# Mutating a nanobody against a bacterial polyketide cyclase family protein

## The starting design

The starting design is a 126-residue nanobody directed at a bacterial polyketide cyclase/dehydrase/lipid transport protein. Every structure and binding outcome described here is computed rather than measured.

Target sequence: MKYSLKIIIDLPLKDTIDKMDTLENLKKWQDGLISARVISGNFGEQGAKTELKYDFGKRKITMIETILETEMPHHLIAEYRAPGVLNIQKNTFESTEDGKTVWRSENMFKFEGLGMKTLGLLMPGIFKKQSLKYMRDFKSFAESEIA

Starting nanobody: QVQLVESGGGLVQAGGSLRLSCAVSGRTSGIYARGWFRQAPGKEREFVATIRWVSGRTLYADSVKGRFTISRDTAKNMVFLQMNSLKIEDTALYYCAVEYYTDGPTVVSGDSDYYWGQGTQVTVSS

Computed backbone of the complex, before any changes:
Amino acid sequence: MKYSLKIIIDLPLKDTIDKMDTLENLKKWQDGLISARVISGNFGEQGAKTELKYDFGKRKITMIETILETEMPHHLIAEYRAPGVLNIQKNTFESTEDGKTVWRSENMFKFEGLGMKTLGLLMPGIFKKQSLKYMRDFKSFAESEIA
Amino acid sequence: QVQLVESGGGLVQAGGSLRLSCAVSGRTSGIYARGWFRQAPGKEREFVATIRWVSGRTLYADSVKGRFTISRDTAKNMVFLQMNSLKIEDTALYYCAVEYYTDGPTVVSGDSDYYWGQGTQVTVSS
């Protein structure tokens, strides 16, 4: 399953990256995130692994983020692994003519097990909607003067 | 309403050079990227080169890397493709393309996000 999302953030490129690339900011914009802990390497660097724990009430999810490739400020490729789900996310960032930031996120999902494969086929919009929500929430956080 | 006008195509011998140009009019602001695609008879349209409009970052198809150079003139809203060491396999209709960013677009769908020109023919003879 693949999709691409694009959002414009009303901040200069460097400011946008600085806010996104700060570990302690993750809980400020990612709904449900209760723990973000670097388990290997240094946060944001190629090869780094970060454990992300989410609590959505009825479900608790643990993901491992691995930074596969980075050439900041322009692109970051990360892997997100959870039980039955692998997501490869390619993020690109470009300045607009008027000094804003275009954030493009290209997502590829691989599902394991019949249950997750069936969900991916019947309701692919769930993953896209959740990705878009997080991108919108980051936009709101980043553009806020007071968090 | 965007209008793309390609020029510079023609007949050239193998090993020769051509320079393609493309002007954009009508919608000249909000440009994310400009590029070139090509389509040979009986084949699908394929990517050749792109340039990010503000940053100037470039990307090339492996088949043209080292031989083709994309460049831009942002003041004139022009994009160029310098094609050197042309091969018979480079024979195709070459399309200029533009992609825009705008407030509000939240979903991008592959090649459908490009606006296309009518194309300019490049024919490489032995």
């Amino acid at each position: 399953m693949k999709y691409s999302l694009k959002i414009i953030i009303d901040l200069p490129l460097k400011d946008t990256i600085d806010k996104m690339d700060t570990l302690e900011n993750l809980k400020k914009w990612q709904d449900g995130l209760i723990s973000a802990r670097v388990i290997s390497g240094n946060f944001g660097e190629q090869g780094a692994k970060t454990e992300l724990k989410y609590d959505f009430g009825k479900r608790k999810i643990t993901m491992i983020e691995t930074i596969l490739e980075t050439e900041m400020p322009h692109h970051l490729i990360a892997e997100y692994r959870a039980p039955g789900v692998l997501n490869i996310q390619k993020n690109t960032f470009e300045s607009t003519e008027d000094g804003k930031t275009v954030w493009r996120s290209e997502n590829m999902f691989k599902f394991e097990g019949l249950g997750m494969k069936t969900l991916g086929l019947l309701m692919p919009g769930i993953f896209k909607k959740q990705s878009l929500k997080y991108m919108r929430d980051f936009k709101s956080f980043a553009e806020s003067e007071i968090a | 309403q965007v209008q793309l006008v390609e020029s510079g195509g023609g007949l050239v011998q193998a090993g020769g050079s051509l320079r393609l140009s493309c002007a954009v009019s009508g919608r000249t602001s909000g440009i994310y990227a400009r590029g070139w695609f090509r389509q040979a008879p009986g084949k699908e349209r394929e990517f050749v080169a792109t340039i990010r409009w503000v940053s100037g970052r470039t990307l090339y198809a492996d088949s043209v890397k080292g031989r083709f150079t994309i460049s831009r003139d942002t003041a004139k809203n022009m994009v160029f493709l310098q094609m050197n060491s042309l091969k018979i396999e480079d024979t195709a209709l070459y399309y200029c393309a533009v992609e825009y960013y705008t407030d509000g677009p939240t979903v991008v769908s592959g090649d459908s996000d490009y606006y296309w020109g009518q194309g300019t023919q490049v024919t490489v003879s032995s």

Numbering is sequential along each chain and follows no antibody scheme. CDR3 lies along a target strand, with binder Tyr100 and Thr106 making backbone hydrogen bonds to target Lys6, and binder Val108 to target Ser4. Binder Tyr32 and Tyr101 both rest against target Val102. Around them, binder Arg52, Arg57, Glu99 and Asp103 form salt bridges with target Glu94, Glu71, Arg104 and Lys100, respectively.

Each mutant is built from and compared with the working design, the best sequence so far. All mutations are in the binder.

## Ser29Tyr + Gly30Asn + Arg57Gln + Asp103Leu

With these four mutations, predicted affinity decreases sharply. The mutant has no reliable pose. It removes the charges that pair with target Glu71 and Lys100, along with a glycine whose backbone bonds to target Glu97, and any of these changes could matter.

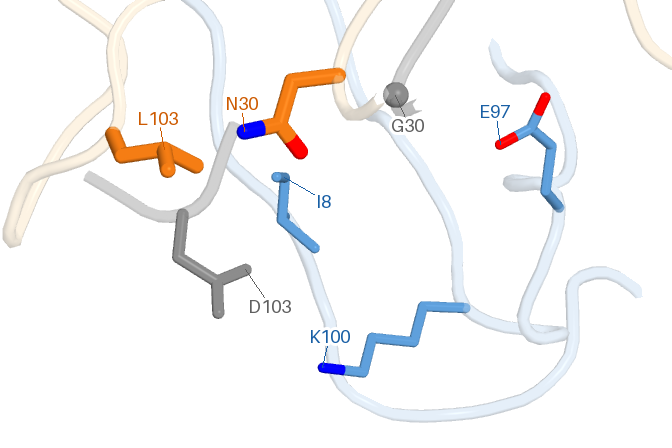
Asp103Leu and Gly30Asn laid onto the earlier pose, with old side chains gray, new ones orange, and target Ile8, Glu97 and Lys100 blue. In every panel, a dashed line is a polar contact in that particular model; the text goes by what most predictions agree on, which may be fewer bonds.

## Ser29Arg

Ser29Arg is predicted to be highly damaging. Serine only grazes target Glu97, yet with arginine the nanobody cannot be placed with confidence. The contacts do not explain why.

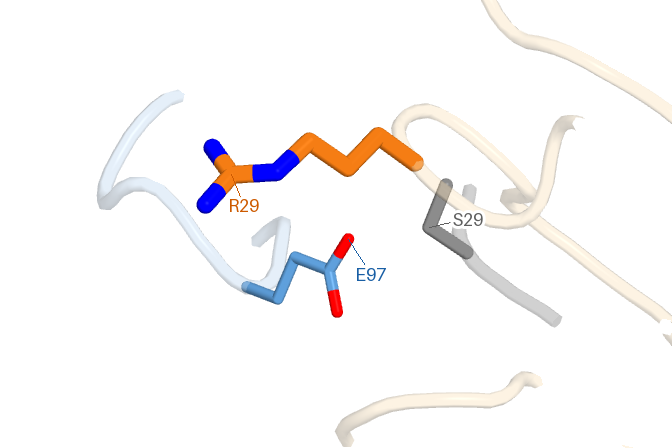
Ser29Arg beside target Glu97.

## Ser29Arg + Arg52Phe + Tyr101Val

The modelled interface improves with this trio, and the mutant becomes the working design. Binder Arg29 forms a salt bridge with target Asp98, while Phe52 keeps the packing on target Glu94 without the charge pairing. Tyrosine at 101 touches target Ile8, Thr96 and Val102 and bonds to the Glu97 backbone; valine instead lies against target Lys6, Ile7, Ile8 and Val102, a largely nonpolar patch.

Target Glu97 also trades its bond to binder Gly30 for one to Ile31, and gains a salt bridge with binder Arg34. Since Ser29Arg alone is damaging, the gain appears to need at least one of its companions.

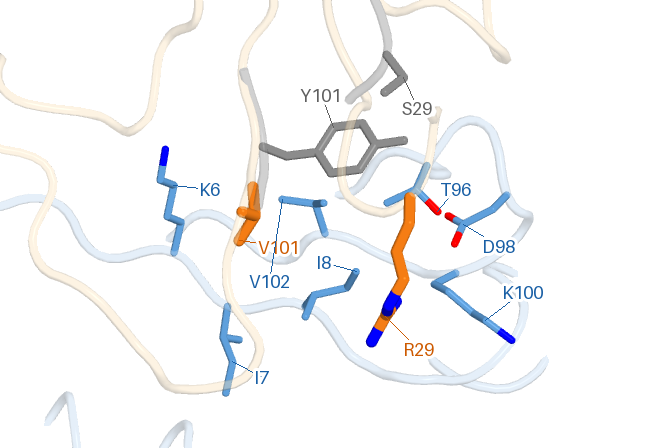
Tyr101Val and Ser29Arg with target Lys6, Ile7, Ile8, Asp98 and Val102.

## Ile31Phe + Tyr100Arg + Thr102Ser + Thr106Val

This set is predicted to be advantageous and is carried forward. Binder positions 31, 100 and 106 keep their backbone hydrogen bonds, and Val106 adds packing on target Lys6, plausibly because replacing a hydroxyl with a methyl suits lysine's hydrocarbon stem.

There are losses too: Phe31 lacks isoleucine's packing on target Glu97, and target Ile8 loses its backbone bond to binder position 102 and its packing with binder Asp103. No single mutation can be credited.

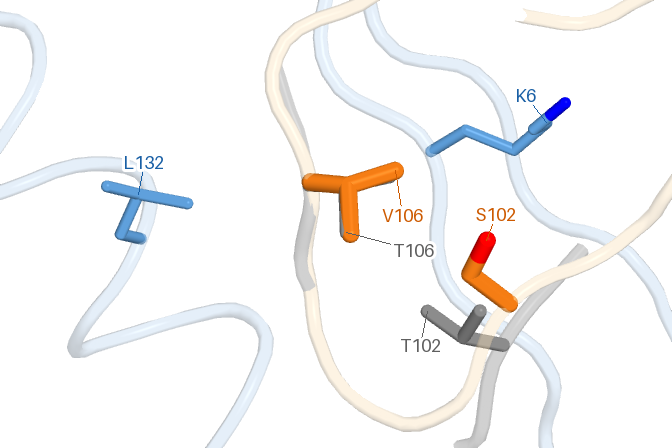
Thr106Val and Thr102Ser with target Lys6 and Leu132.

## Thr28Tyr + Gly104Val + Val108Trp

Here the modelled interface deteriorates severely. Binder Tyr28 loses threonine's hydrogen bond to target Glu97, and position 104 stays in marginal contact. Trp108 keeps the backbone bond to target Ser4 but no longer packs against target Leu5 or Arg104, suggesting that the large ring fits less well than valine.

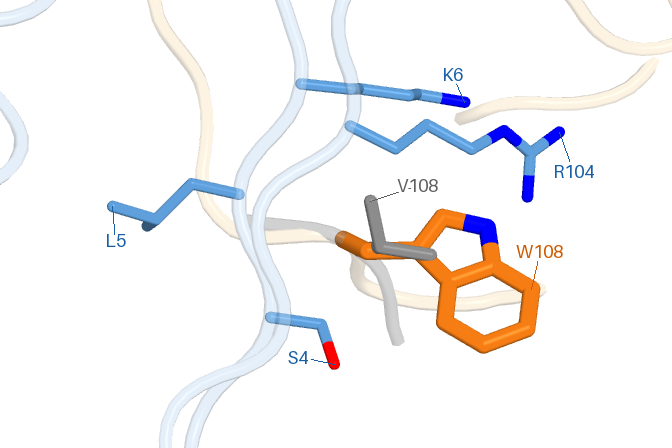
Val108Trp with target Ser4, Leu5, Lys6 and Arg104.

## Pro105Met

Pro105Met is predicted to be tolerated, with no clear gain, and is not kept. Proline nestles between target Ile7 and the target's helix residues Leu132, Met135 and Arg136. Methionine only brushes target Lys6 through Ile8, and binder Val106 loses its packing on Lys6. The contacts leave unclear why this costs so little.

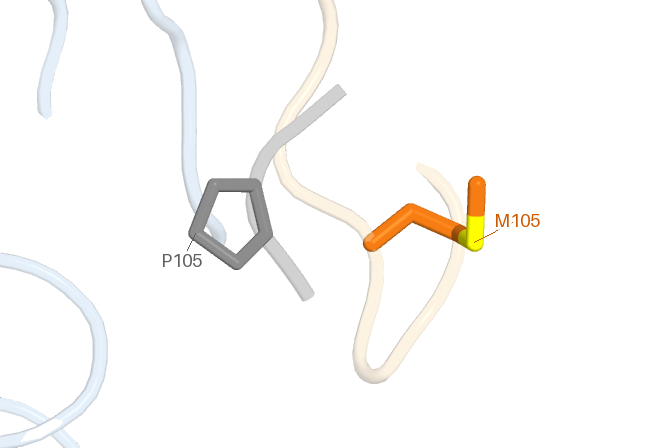
Pro105Met, with the old binder laid onto the new pose and no target residue near enough to draw.

## Pro105Lys

Predicted affinity is essentially unchanged by Pro105Lys, so proline stays. Lysine also gives up the helix contacts. Binder Val106 loses its bond and packing with target Lys6 and shifts to target Leu5 and Ile7, while binder Val107 leaves Leu5. A salt bridge gained between binder Asp103 and target Lys100 may partly compensate.

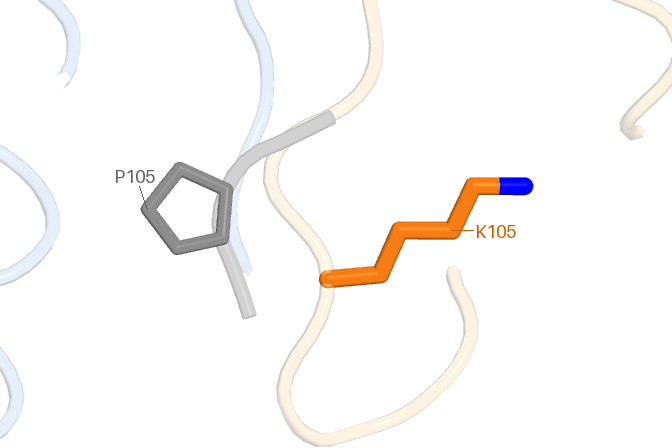
Pro105Lys, with the old binder overlaid on the new pose and no target residue within drawing range.

## Trp53Tyr + Ser55Arg + Pro105Asp

These mutations together decrease predicted affinity steeply and leave no dependable pose. They alter residues that pack on target Glu97, hydrogen-bond to target Glu94 and touch the target helix. Aspartate may be costly beside that helix's nonpolar residues, but its effect is not isolated.

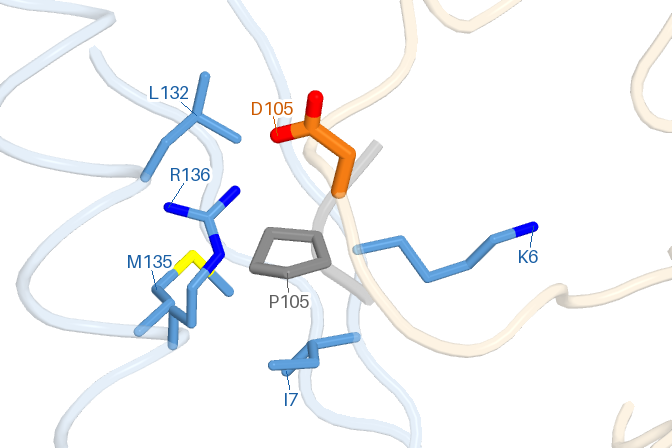
Pro105Asp laid onto the earlier pose, with target Ile7, Leu132, Met135 and Arg136.

## Thr28Asn + Val54Lys + Ser55Arg

This combination is predicted to be tolerated but about neutral, and the working design stands. Binder Arg55 replaces serine's hydrogen bond to target Glu94 with a salt bridge, and also engages target His74. However, binder Arg57 loses those same two partners, so one arginine seems simply to take over from another. Asn28 loses the bond to target Glu97, and Lys54 touches target Ser95 as valine does.

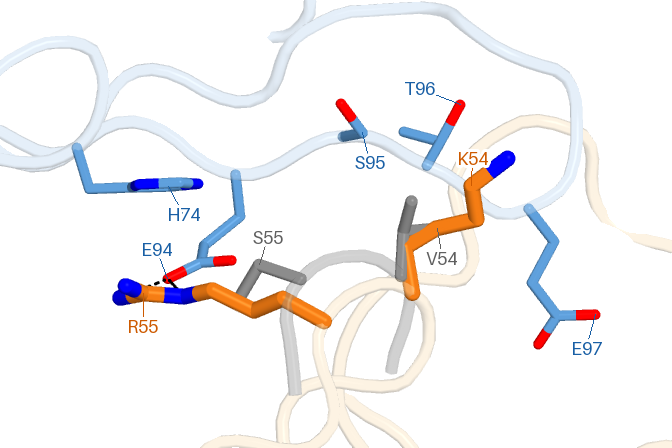
Ser55Arg and Val54Lys with target His74, Glu94 and Ser95.

## Tyr32Arg

With Tyr32Arg the modelled interface deteriorates drastically, and the pose becomes uncertain. Tyrosine covers target Lys6, Glu94, Thr96 and Val102. A flexible, charged side chain probably cannot replace the ring's broad packing, and target Lys6 and Arg104 may repel it.

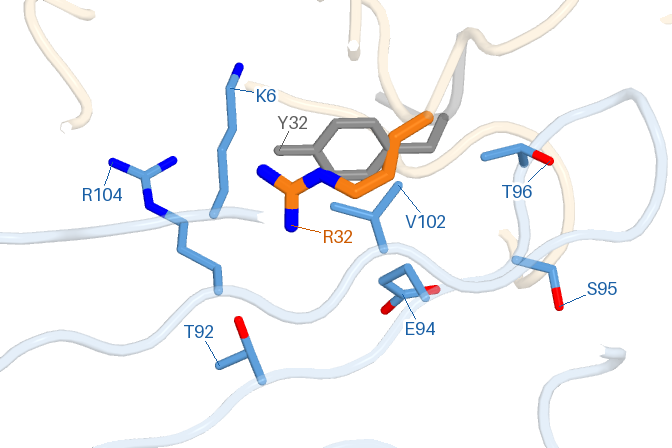
Tyr32Arg among target Lys6, Glu94, Thr96, Val102 and Arg104.

## Tyr32Asp

Predicted affinity decreases with Tyr32Asp, though less than with arginine. Aspartate forms a salt bridge with target Arg104, but sits near the like charge of target Glu94 and loses target Lys6 and Thr96. Among the nearby shifts, target Glu97 loses its backbone bond to binder Phe31 and gains a hydrogen bond from binder Trp53. Neither charge appears to make up for the ring.

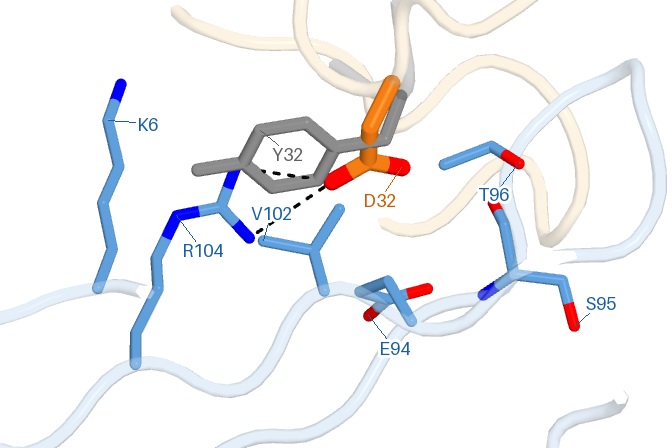
Tyr32Asp with target Lys6, Glu94, Val102 and Arg104.

## Tyr32Ala + Arg34Lys + Ser55Thr + Val106Ile

This mutant's changes are predicted to be very damaging. Binder Ala32 still touches target Thr96 and Val102 but no longer reaches Lys6 or Glu94, and Thr55 loses the hydrogen bond to target Glu94. Binder Lys34 and Ile106 preserve their predecessors' contacts. The missing ring is a likely contributor, given the single mutants at position 32.

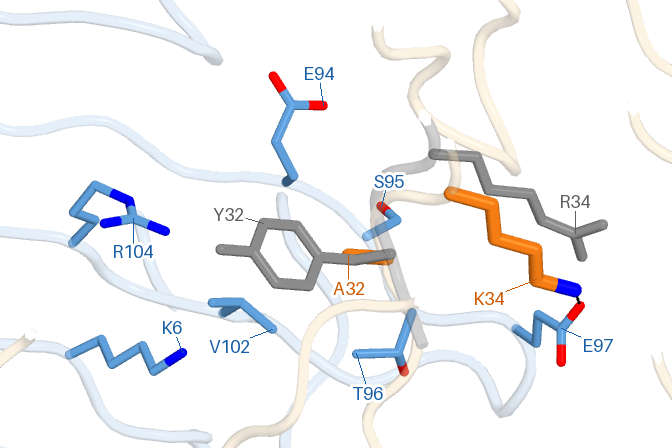
Tyr32Ala and Arg34Lys with target Glu94, Thr96, Glu97 and Val102.

## Gly104Asp

Predicted affinity increases with Gly104Asp, which joins the working design. Like glycine, aspartate only skims target Lys6 and Ile7. The new contact comes from its neighbor, binder Asp103, which gains a salt bridge with target Lys139. The benefit may therefore be indirect, through the shape of the loop.

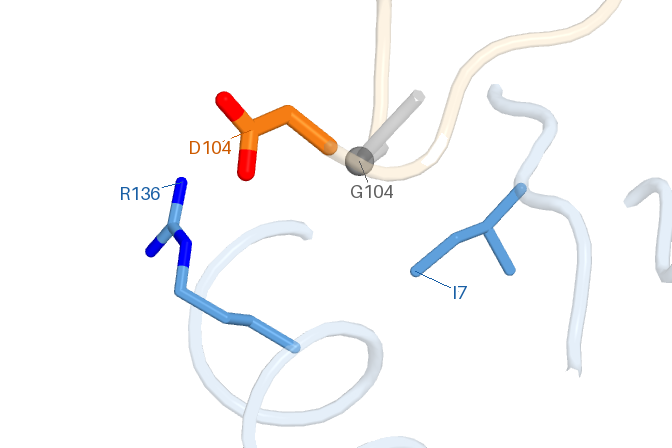
Gly104Asp with target Ile7 and Arg136.

## Phe31Gln + Arg57Gln + Glu99Lys + Val106Ile

The modelled interface deteriorates greatly under these mutations, and no trustworthy pose emerges. Binder Glu99 pairs with target Lys6 and Arg104, so reversing its charge plausibly creates repulsion. Arg57Gln also removes a charge partner for target Glu94. The individual effects cannot be separated.

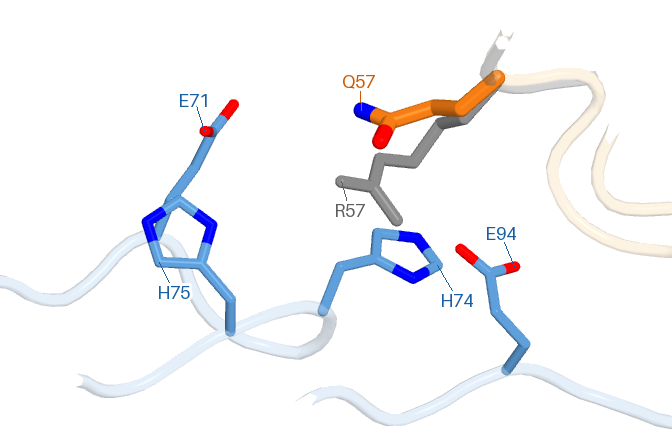
Arg57Gln laid onto the earlier pose, with target Glu71, His74, His75 and Glu94.

## Asp103Ile + Val106Asp + Val107Tyr

A large decrease in predicted affinity follows these three mutations, with the binding mode unresolved. Binder Ile103 cannot form the salt bridge to target Lys139. The other two put a charge and a bulky ring where compact valines meet target Leu5, Lys6 and Lys128, which may disturb the strand pairing.

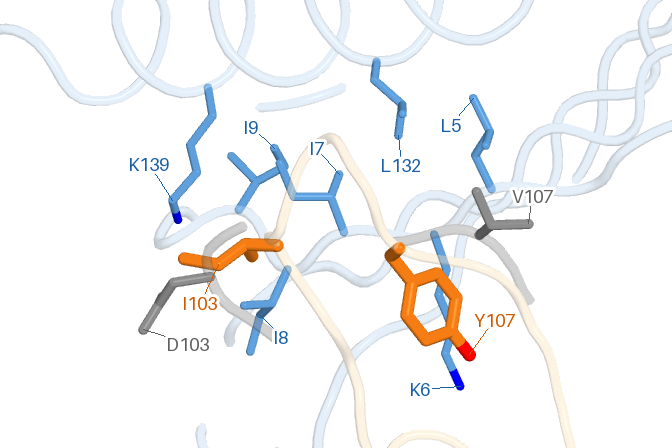
Val107Tyr and Asp103Ile laid onto the earlier pose, with target Leu5, Lys6, Ile8, Leu132 and Lys139.

## Pro105Trp + Val106Leu + Val108Gln

This trio is predicted to be severely damaging. The backbone bonds from binder positions 106 and 108 to target Lys6 and Ser4 disappear. Leu106 moves against target Arg136, Gln108 scarcely reaches target Lys128 and Leu132, and binder Trp105 finds no consistent partner. This stretch of CDR3 appears to have slipped off the strand.

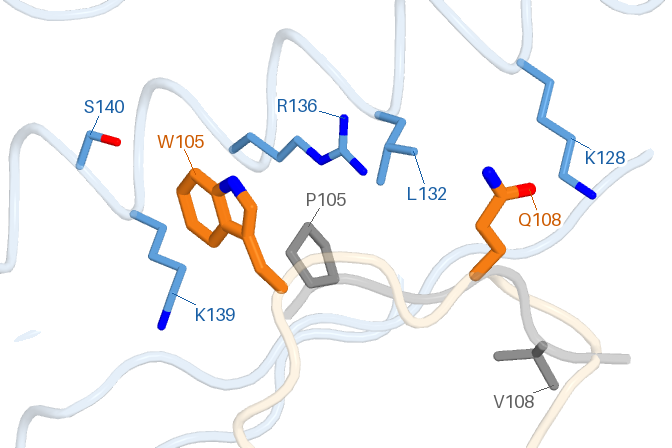
Val108Gln and Pro105Trp, with the old binder laid onto the new pose near target Lys128, Leu132 and Arg136.

## The final design

The best design is the one that follows Gly104Asp, and its predicted affinity is far above that of the start. It carries Ser29Arg + Ile31Phe + Arg52Phe + Tyr100Arg + Tyr101Val + Thr102Ser + Gly104Asp + Thr106Val. In its confidently modelled interface, binder Arg29 pairs with target Asp10, and binder Ser102 makes a backbone bond to target Ile8.

Final nanobody: QVQLVESGGGLVQAGGSLRLSCAVSGRTRGFYARGWFRQAPGKEREFVATIFWVSGRTLYADSVKGRFTISRDTAKNMVFLQMNSLKIEDTALYYCAVERVSDDPVVVSGDSDYYWGQGTQVTVSS

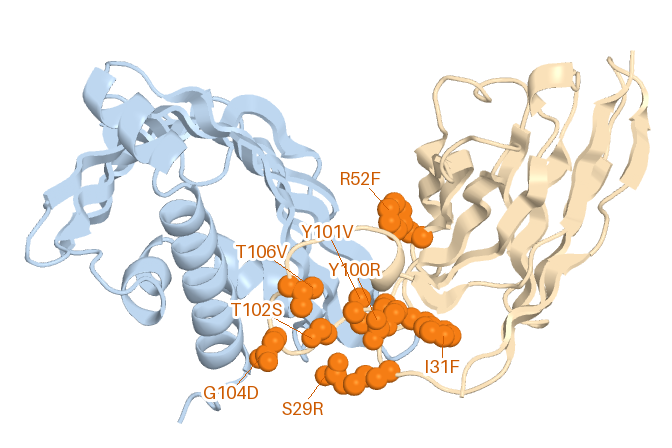
The final complex, with the target pale blue, the binder pale orange and side chains that differ from the start as orange spheres.

## What this target wants from a binder

The predictions favor a CDR3 that pairs backbone to backbone with target Ser4, Lys6 and Ile8, supported by compact nonpolar side chains: valines at binder positions 101, 106, 107 and 108. They also favor tyrosine at binder position 32, lying across target Glu94, Thr96 and Val102.

Around this core, the favored charges complement the target's. Binder Glu99 meets target Lys6 and Arg104, and binder Asp103, with aspartate beside it at 104, meets target Lys139. Binder arginines at 29, 34 and 57 meet target Asp10, Glu97 and Glu94, although Arg29 is favored only in combination. Binder position 105 tolerates methionine or lysine in place of proline.

The predictions argue against either charge at binder position 32. Less certainly, because the evidence comes from combined mutations, they disfavor removing the charges at 99 and 103 or placing bulky or polar side chains at 106 through 108.